User: The target is a DUF3219 family protein from Bacillus.

Target sequence: MALHDTDKIDLVSTDNNNEDIVYLTIFDALDWEDEGEHTLLLQDKINTYLTFIENGEIYDTVPELIGKAKFVIRVIAKHELNEYGTQFYHLVRDQLHGAGYGLQFNQRTPNNN

Starting nanobody, numbered sequentially like the target: QVQLQESGGGLVQAGGSLRLSCAASGNIILVRGYGWYRQAPGKERELVAGITIRGSTNYADSVKGRFTISRDNAKNTVYLQMNSLKPEDTAVYYCAVDIHAGRGGGGSKYYWGQGTQVTVSS

Modelled complex:
């Protein structure tokens, strides 16, 4: 699954230590050279994920998630954030939290410029 | 805060065309979809065209085949292309954005632009 497939869910999983938490994972392989395109793709992907939860499609796909209380958008990124990306995720976190969703950002590869 | 600014309205003769633009500011991220609405004097505001974040569109019957809603991802802008305009299309046109407001209660919150006047003369 690539970030350009903004209409698709890359991965749904639960936390091994807290099964009340559901992760909806985005795999982001893009660098930050085209900041505008990058954030538009992330925005579209995030909104697809929220629609998937809110319209109940997630429960049709993974019935075991019925009754789960905490949904977290998780981004697993190949590249470090620059200042633009950091500011973008600050806004994303604030808006997701206002709507009752969590955000988690992880970089997969140490120091891969 | 979400701010929407419409542009592209004006006076046009019947059979003519206009393209409305709606620029969204305030760094809106949690969008369910966008819509164009219109309100003629003495009438209720009505949906003209909508587009979901996944790109699915819908149109009022009165404008099908003449109007096209589209979105420019790079500019965070929504457009309404209006062709074959009729005097009956005269109205104030409003841009709206539907925001994810949470999992409960339908999950929607709407923000509206100020509106732009479209006048179609015979």

Model: All structures and binding effects described here come from prediction, not measurement.

User: What does p.Ile28Thr + p.Ile29Lys do in the binder's CDR1?

Model: The modelled interaction gets much weaker, and no reliable pose emerges. In the starting design, our reference, Ile29 packs against target Phe88, Val92 and Gln95, while Ile28 bonds through its backbone to target Gln43. A charged lysine probably suits that largely hydrophobic patch poorly, though the two mutations cannot be separated.

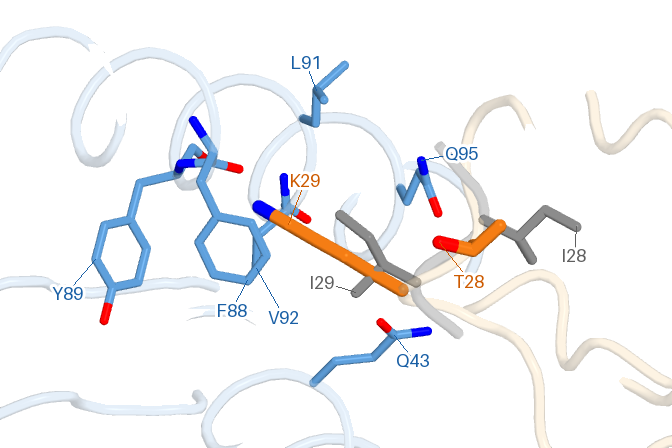
Mutations p.Ile28Thr + p.Ile29Lys overlaid on the reference pose near target Gln43, Phe88 and Val92, with old side chains gray, new ones orange and target residues blue. Throughout, dashed lines are the polar contacts of just the one model drawn; only those that persist from model to model count as bonds in the text.

User: How about p.Arg32Tyr + p.Ile53Leu, in CDR1 and CDR2?

Model: This is a predicted loss, with an uncertain pose. Tyrosine cannot reproduce the salt bridge from binder Arg32 to target Glu54, and leucine reshapes a side chain that rests on target Asn47. Either could matter.

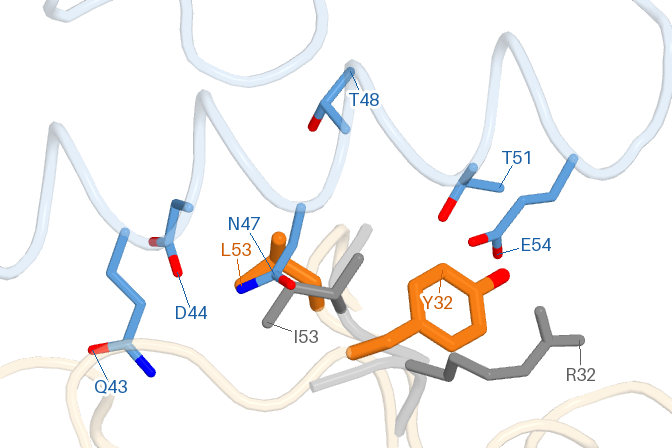
Mutations p.Arg32Tyr + p.Ile53Leu overlaid on the reference pose near target Asn47 and Glu54.

User: And p.Leu30Val + p.Ala101Leu?

Model: The modelled interface deteriorates sharply, and the binder cannot be placed with confidence. Its Leu30 sits against target Leu50, Gln95 and Leu96, which the shorter valine may struggle to reach. In CDR3, Ala101 only grazes target Ala99, and leucine might crowd that spot.

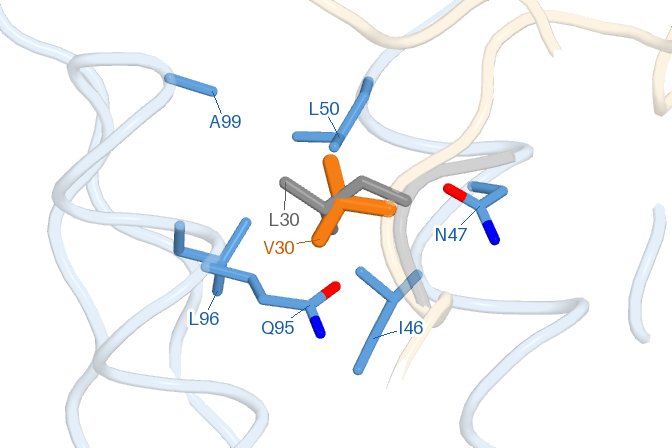
Mutation p.Leu30Val with target Leu50, Gln95 and Leu96.

User: What happens with p.Ile53Gln + p.Gly102Tyr?

Model: A large predicted loss follows, without a dependable pose. Binder Ile53, which packs against target Asn47, turns polar. Binder Gly102 lies lightly against target Glu54, Ala99 and Tyr101, where an aromatic ring could cost both space and loop flexibility.

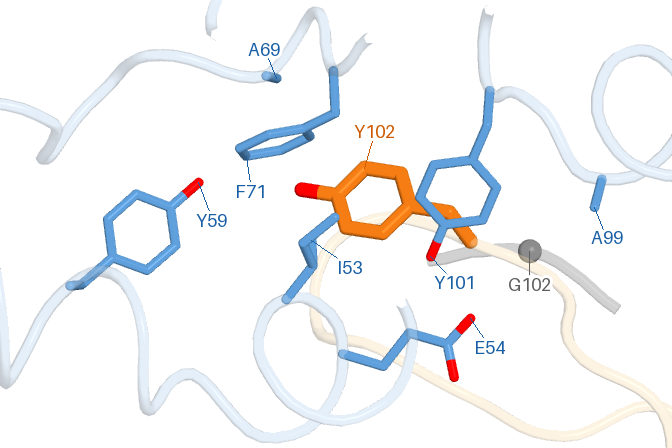
Mutation p.Gly102Tyr with target Glu54, Ala99 and Tyr101.

User: What about p.Leu30Phe + p.Arg32Ile?

Model: The modelled interaction gets far weaker, and its geometry is unresolved. Phenylalanine keeps binder position 30 hydrophobic, but its rigid ring may not fit between target Leu50 and Leu96. Isoleucine also removes the charge that pairs with target Glu54, so the cause is ambiguous.

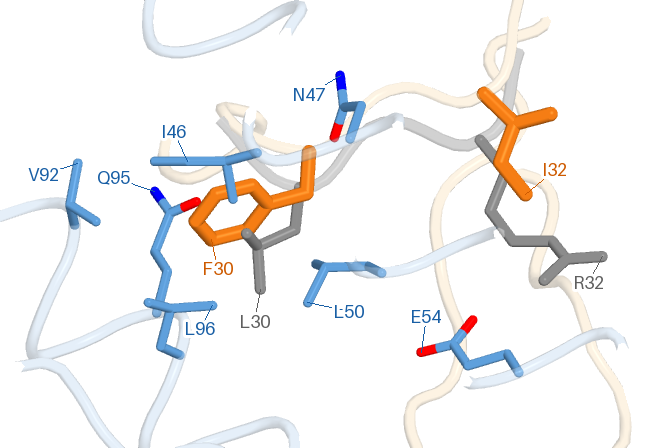
Mutations p.Leu30Phe + p.Arg32Ile with target Leu50, Glu54 and Leu96.

User: How does p.Gly26Glu fare?

Model: It gives a predicted loss and an unreliable pose. Binder Gly26 hardly meets target Gln95, so contacts explain little. Glycine may allow a backbone shape that CDR1 needs.

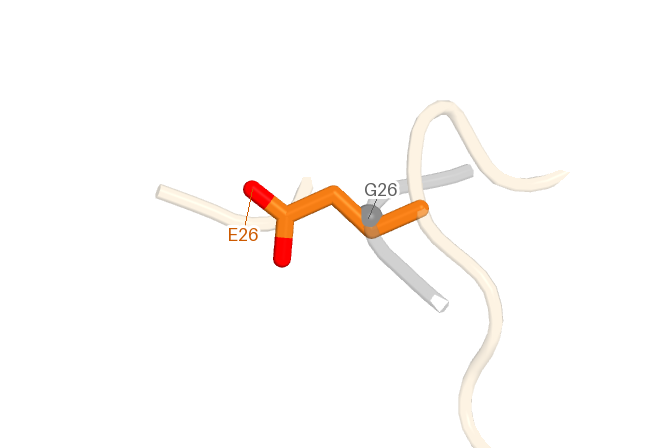
Mutation p.Gly26Glu overlaid on the reference pose, with no target residue near enough to draw.

User: What does p.Leu30Tyr do?

Model: The modelled interface deteriorates severely, leaving no trustworthy pose. This single mutation shows that binder position 30 is sensitive in its own right. The site lined by target Leu50, Gln95 and Leu96 seems to prefer an aliphatic side chain to a broad ring with a hydroxyl.

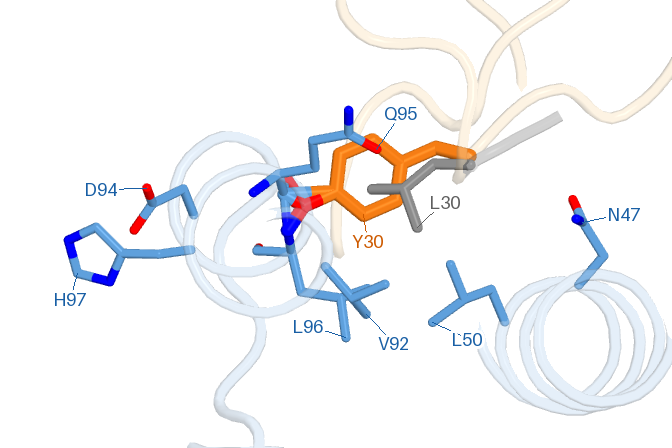
Mutation p.Leu30Tyr with target Leu50, Gln95 and Leu96.

User: And p.Gly102Glu?

Model: The predicted loss is large, and the placement is again doubtful. The new carboxylate could be repelled by nearby target Glu54. Since the tyrosine design also fares badly, a broader inference is that this part of CDR3 needs glycine's small size or flexibility.

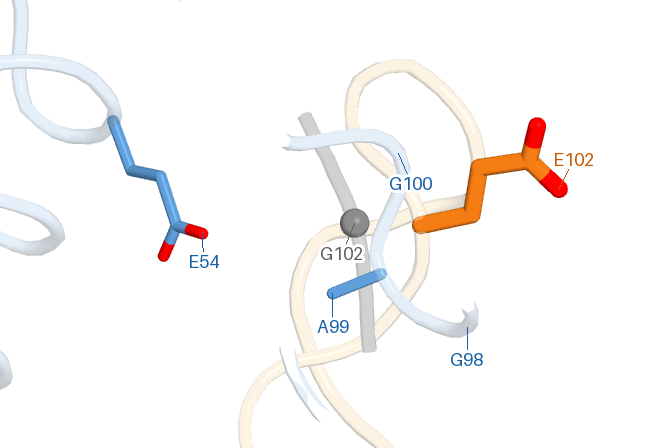
Mutation p.Gly102Glu with target Glu54 and Ala99.

User: What comes of p.Arg32Lys?

Model: The modelled interaction gets stronger, and this design becomes the reference. The salt bridge to target Glu54 actually disappears, and Lys32 merely brushes target Asn47. Elsewhere, binder Leu30 gains packing against target Gln43 and Ile46, and binder Asn27 gains a hydrogen bond to the backbone of target Leu91. Backbone bonds from binder Asn27, Ile28 and Ile29 to target Gln95, Gln43 and Asn47, respectively, are lost. The benefit may come from CDR1 settling differently, more than from any contact of lysine itself.

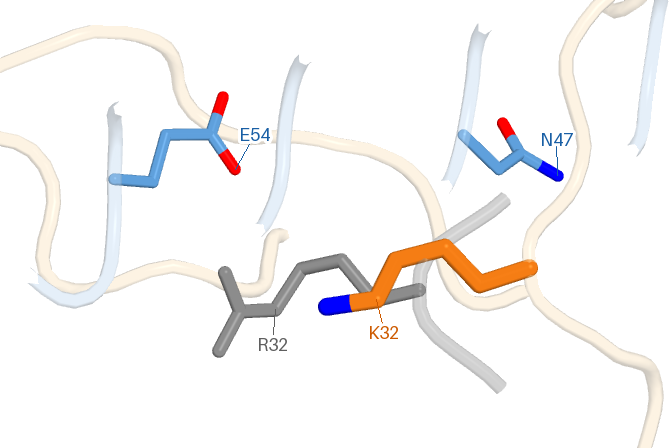
Mutation p.Arg32Lys with target Asn47 and Glu54.

User: What about p.Lys32Ala + p.Arg54Glu?

Model: This brings a heavy predicted loss, with no convincing pose. In CDR2, Arg54 forms a salt bridge with target Asp44 and a hydrogen bond with target Thr6. Glutamate would set acid against acid, a plausible cause, although Lys32 is removed too.

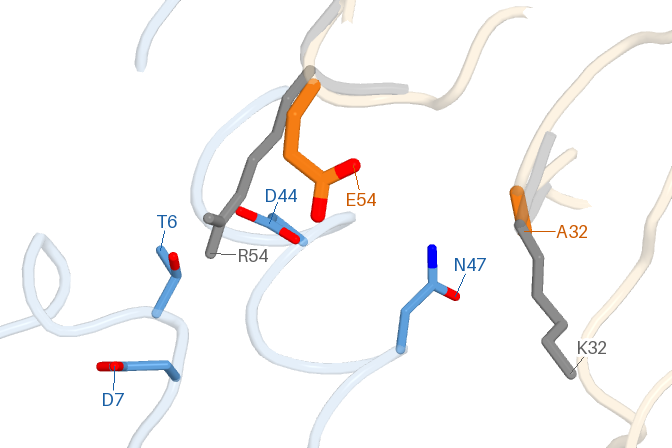
Mutations p.Lys32Ala + p.Arg54Glu overlaid on the reference pose near target Thr6, Asp44 and Asn47.

User: How does p.Ile29Lys + p.Arg103Asn compare?

Model: The modelled interface deteriorates greatly, and the pose is uncertain. Binder Arg103 lies along target Ile53, Phe71 and Tyr101 and bonds to the backbone of target Lys68 and Ala69. Asparagine is probably too short to do both. Lysine meanwhile puts a charge where binder Ile29 meets target Phe88, Leu91 and Val92.

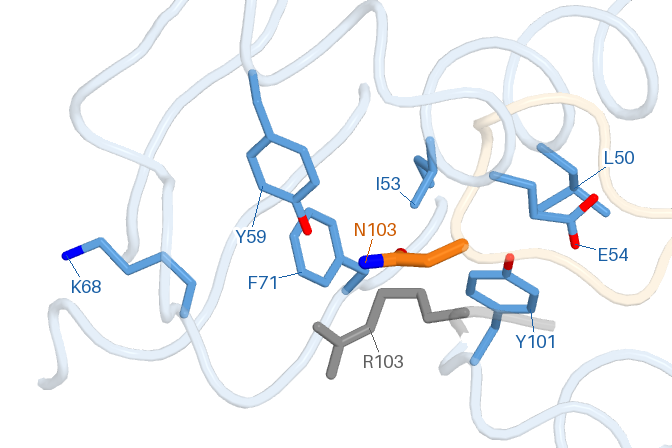
Mutation p.Arg103Asn overlaid on the reference pose near target Ile53, Lys68, Phe71 and Tyr101.

User: What does p.Asn27Ser change?

Model: The modelled interaction gets weaker. Binder Asn27 packs against target Leu91 and bonds to its backbone, whereas Ser27 makes a backbone bond to target Gln95. CDR1 drifts toward its starting contacts: Ile28 and Ile29 regain backbone bonds to target Gln43 and Asn47. Binder Leu30 packs against target Leu50, giving up target Gln43 and Ile46 and a backbone bond to Gln95. Asparagine's longer reach may help hold the more favorable arrangement.

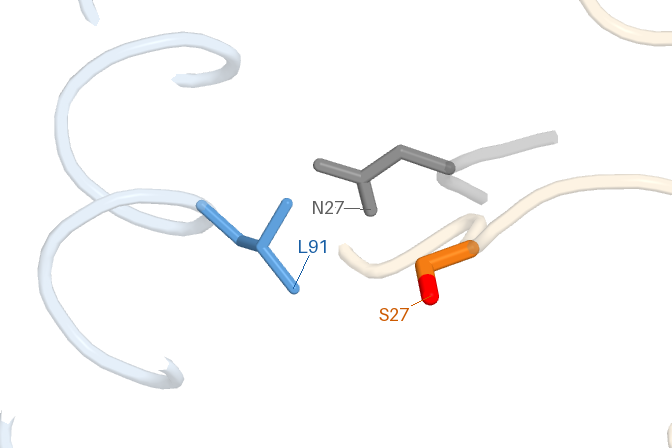
Mutation p.Asn27Ser beside target Leu91, with the reference binder overlaid on the new pose.

User: And p.Ile29Met + p.Arg54Asp?

Model: A large loss is predicted, and no pose is well supported. Aspartate puts a negative charge opposite target Asp44, as glutamate does. Methionine replaces a compact, branched side chain with a flexible one beside target Phe88 and Val92, and its share of the loss is unknown.

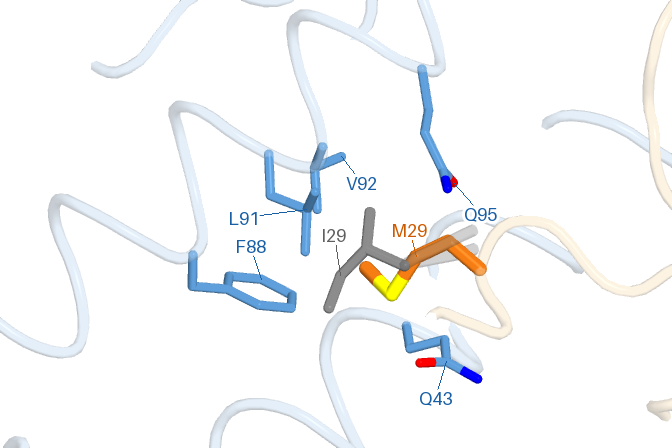
Mutation p.Ile29Met with target Phe88, Leu91 and Val92.

User: What happens with p.Ile29Thr + p.Leu30Ile?

Model: The modelled interface improves, so both mutations join Lys32 in the reference. Binder Thr29 keeps the backbone bonds to target Gln43 and Gln95 and the packing on Phe88 and Val92, but not on Leu91. Binder Ile30 still sits against target Gln43, Ile46, Val92 and Gln95, keeping its backbone bond to Gln95 while losing Leu96. Nothing is added, so the contacts do not explain the gain. Both new residues branch at the beta carbon, which might steady the loop, but neither can be credited alone.

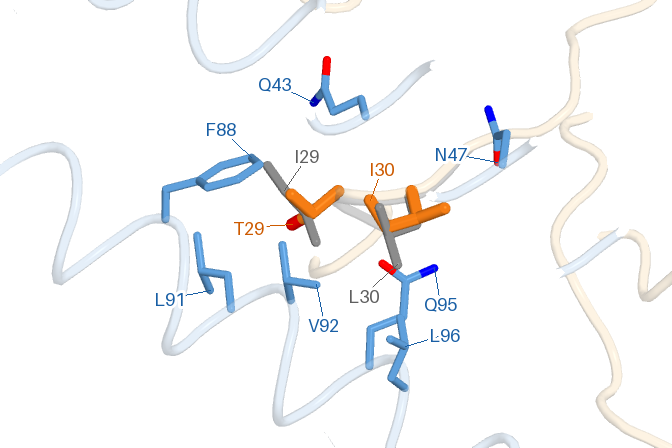
Mutations p.Ile29Thr + p.Leu30Ile with target Gln43, Phe88, Val92 and Gln95.

User: How about p.Asn27Phe + p.His100Gln?

Model: The modelled interaction gets much weaker, with no dependable placement. Phenylalanine lacks the amide with which binder Asn27 can bond to target Leu91. In CDR3, His100 hydrogen-bonds to target Asn47 and Glu54 and packs against Leu50 and Thr51. Glutamine can make such bonds but may miss the fit of the flat ring.

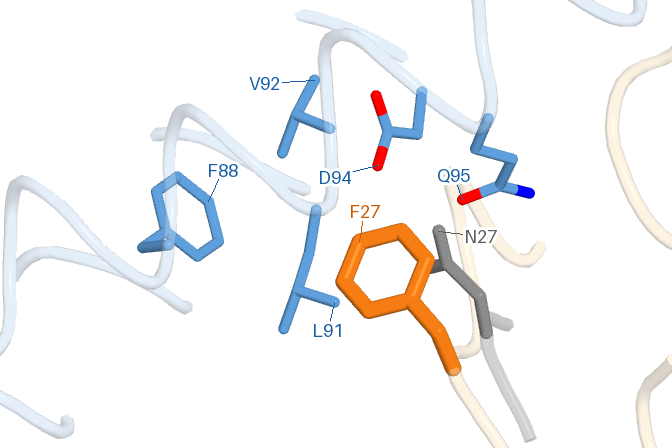
Mutation p.Asn27Phe overlaid on the reference pose near target Leu91 and Gln95.

User: And p.Ile30Ser + p.Lys32Arg?

Model: The result is a steep predicted loss and an unresolved pose. Small, polar serine would likely leave a gap where binder Ile30 meets target Ile46 and Val92. Arginine also reverses the earlier favorable mutation at position 32, so both may contribute.

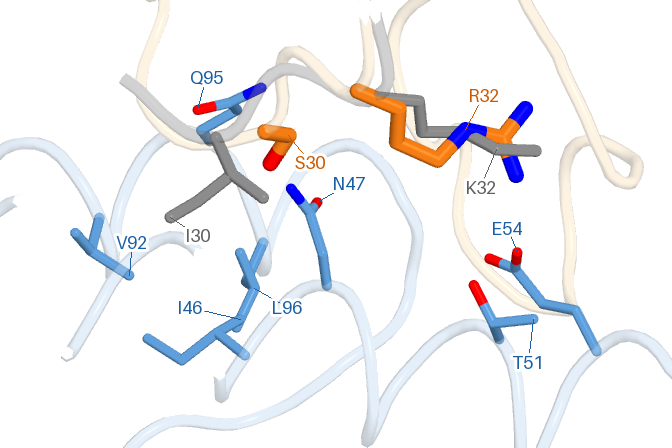
Mutations p.Ile30Ser + p.Lys32Arg overlaid on the reference pose near target Ile46, Asn47 and Val92.

User: What does p.Asn27Val + p.His100Lys do?

Model: The modelled interface deteriorates substantially, and the pose is doubtful. Valine has no side-chain donor for the backbone of target Leu91. Lysine could in principle pair with target Glu54, but may not reproduce histidine's packing and its bond to target Asn47. These binder positions again change together, so their effects stay entangled.

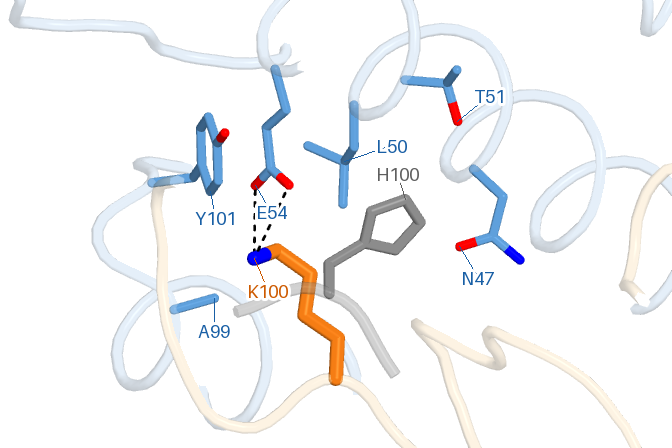
Mutation p.His100Lys with target Asn47, Leu50, Thr51 and Glu54.

User: What about p.Ile28Thr + p.Val31Tyr?

Model: This gives a predicted gain, and both mutations enter the reference. Binder Thr28 only skims target Gln95, like the isoleucine it replaces, and Tyr31 keeps valine's backbone bond to target Asn47. Binder Asn27 gains packing on target Gln95, while Thr29 loses it on target Val92. These small shifts offer no clear explanation. Thr28 is tolerated here, which hints that Lys29 is the problem in the first design, although the background differs.

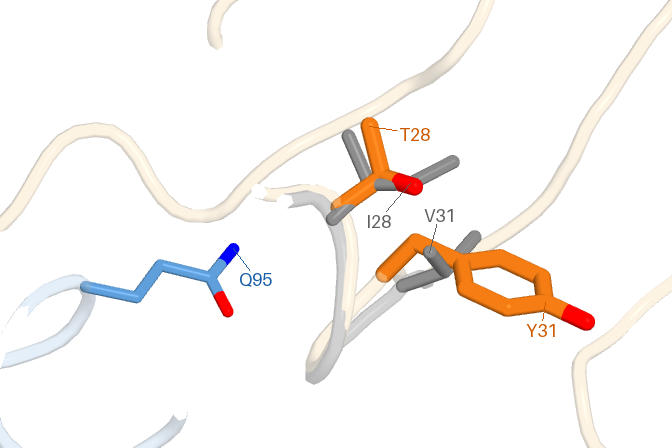
Mutations p.Ile28Thr + p.Val31Tyr with target Gln95.

User: Which design is best overall, and what does this target want?

Model: The best carries p.Ile28Thr + p.Ile29Thr + p.Leu30Ile + p.Val31Tyr + p.Arg32Lys, all in CDR1. It shows a large predicted gain over the start and a confidently modelled interface.

Final sequence: QVQLQESGGGLVQAGGSLRLSCAASGNTTIYKGYGWYRQAPGKERELVAGITIRGSTNYADSVKGRFTISRDNAKNTVYLQMNSLKPEDTAVYYCAVDIHAGRGGGGSKYYWGQGTQVTVSS

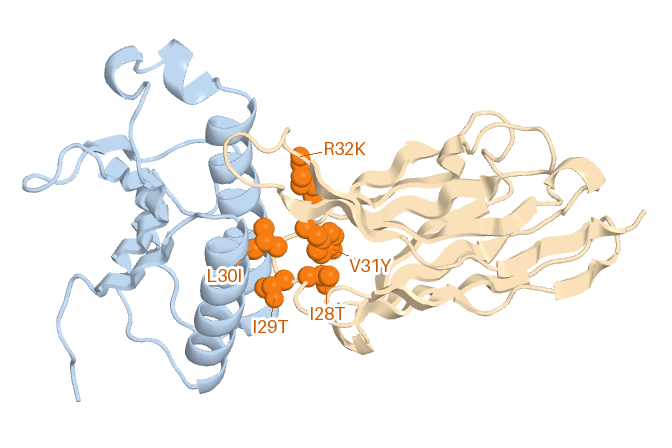
The final complex, with the target pale blue, the binder pale orange and side chains that differ from the start as orange spheres.

The predictions favor a CDR1 whose backbone bonds to target Gln43, Asn47 and Gln95. Binder position 27 does best with asparagine against target Leu91. Position 29 suits a compact, branched residue beside target Phe88, and position 30 an isoleucine or leucine against target Ile46 and Val92. Lysine is preferred to arginine at 32, even without a salt bridge. Thr28 and Tyr31 are favored as a pair, with no evident side-chain anchor.

In the other loops, the models favor keeping binder Ile53 on target Gln43, Arg54 opposite target Asp44, and His100 among target Asn47, Leu50 and Glu54. Binder Gly102 bonds through its backbone to target Glu54, and the long Arg103 reaches across target Ile53 and Phe71 to the backbone of Lys68 and Ala69.

Single mutations argue against glutamate at binder positions 26 and 102, serine at 27 and tyrosine at 30. On the less certain evidence of paired mutations, the predictions also disfavor lysine at 29, phenylalanine, valine or serine at 30, acids at 54, and replacing His100 or Arg103.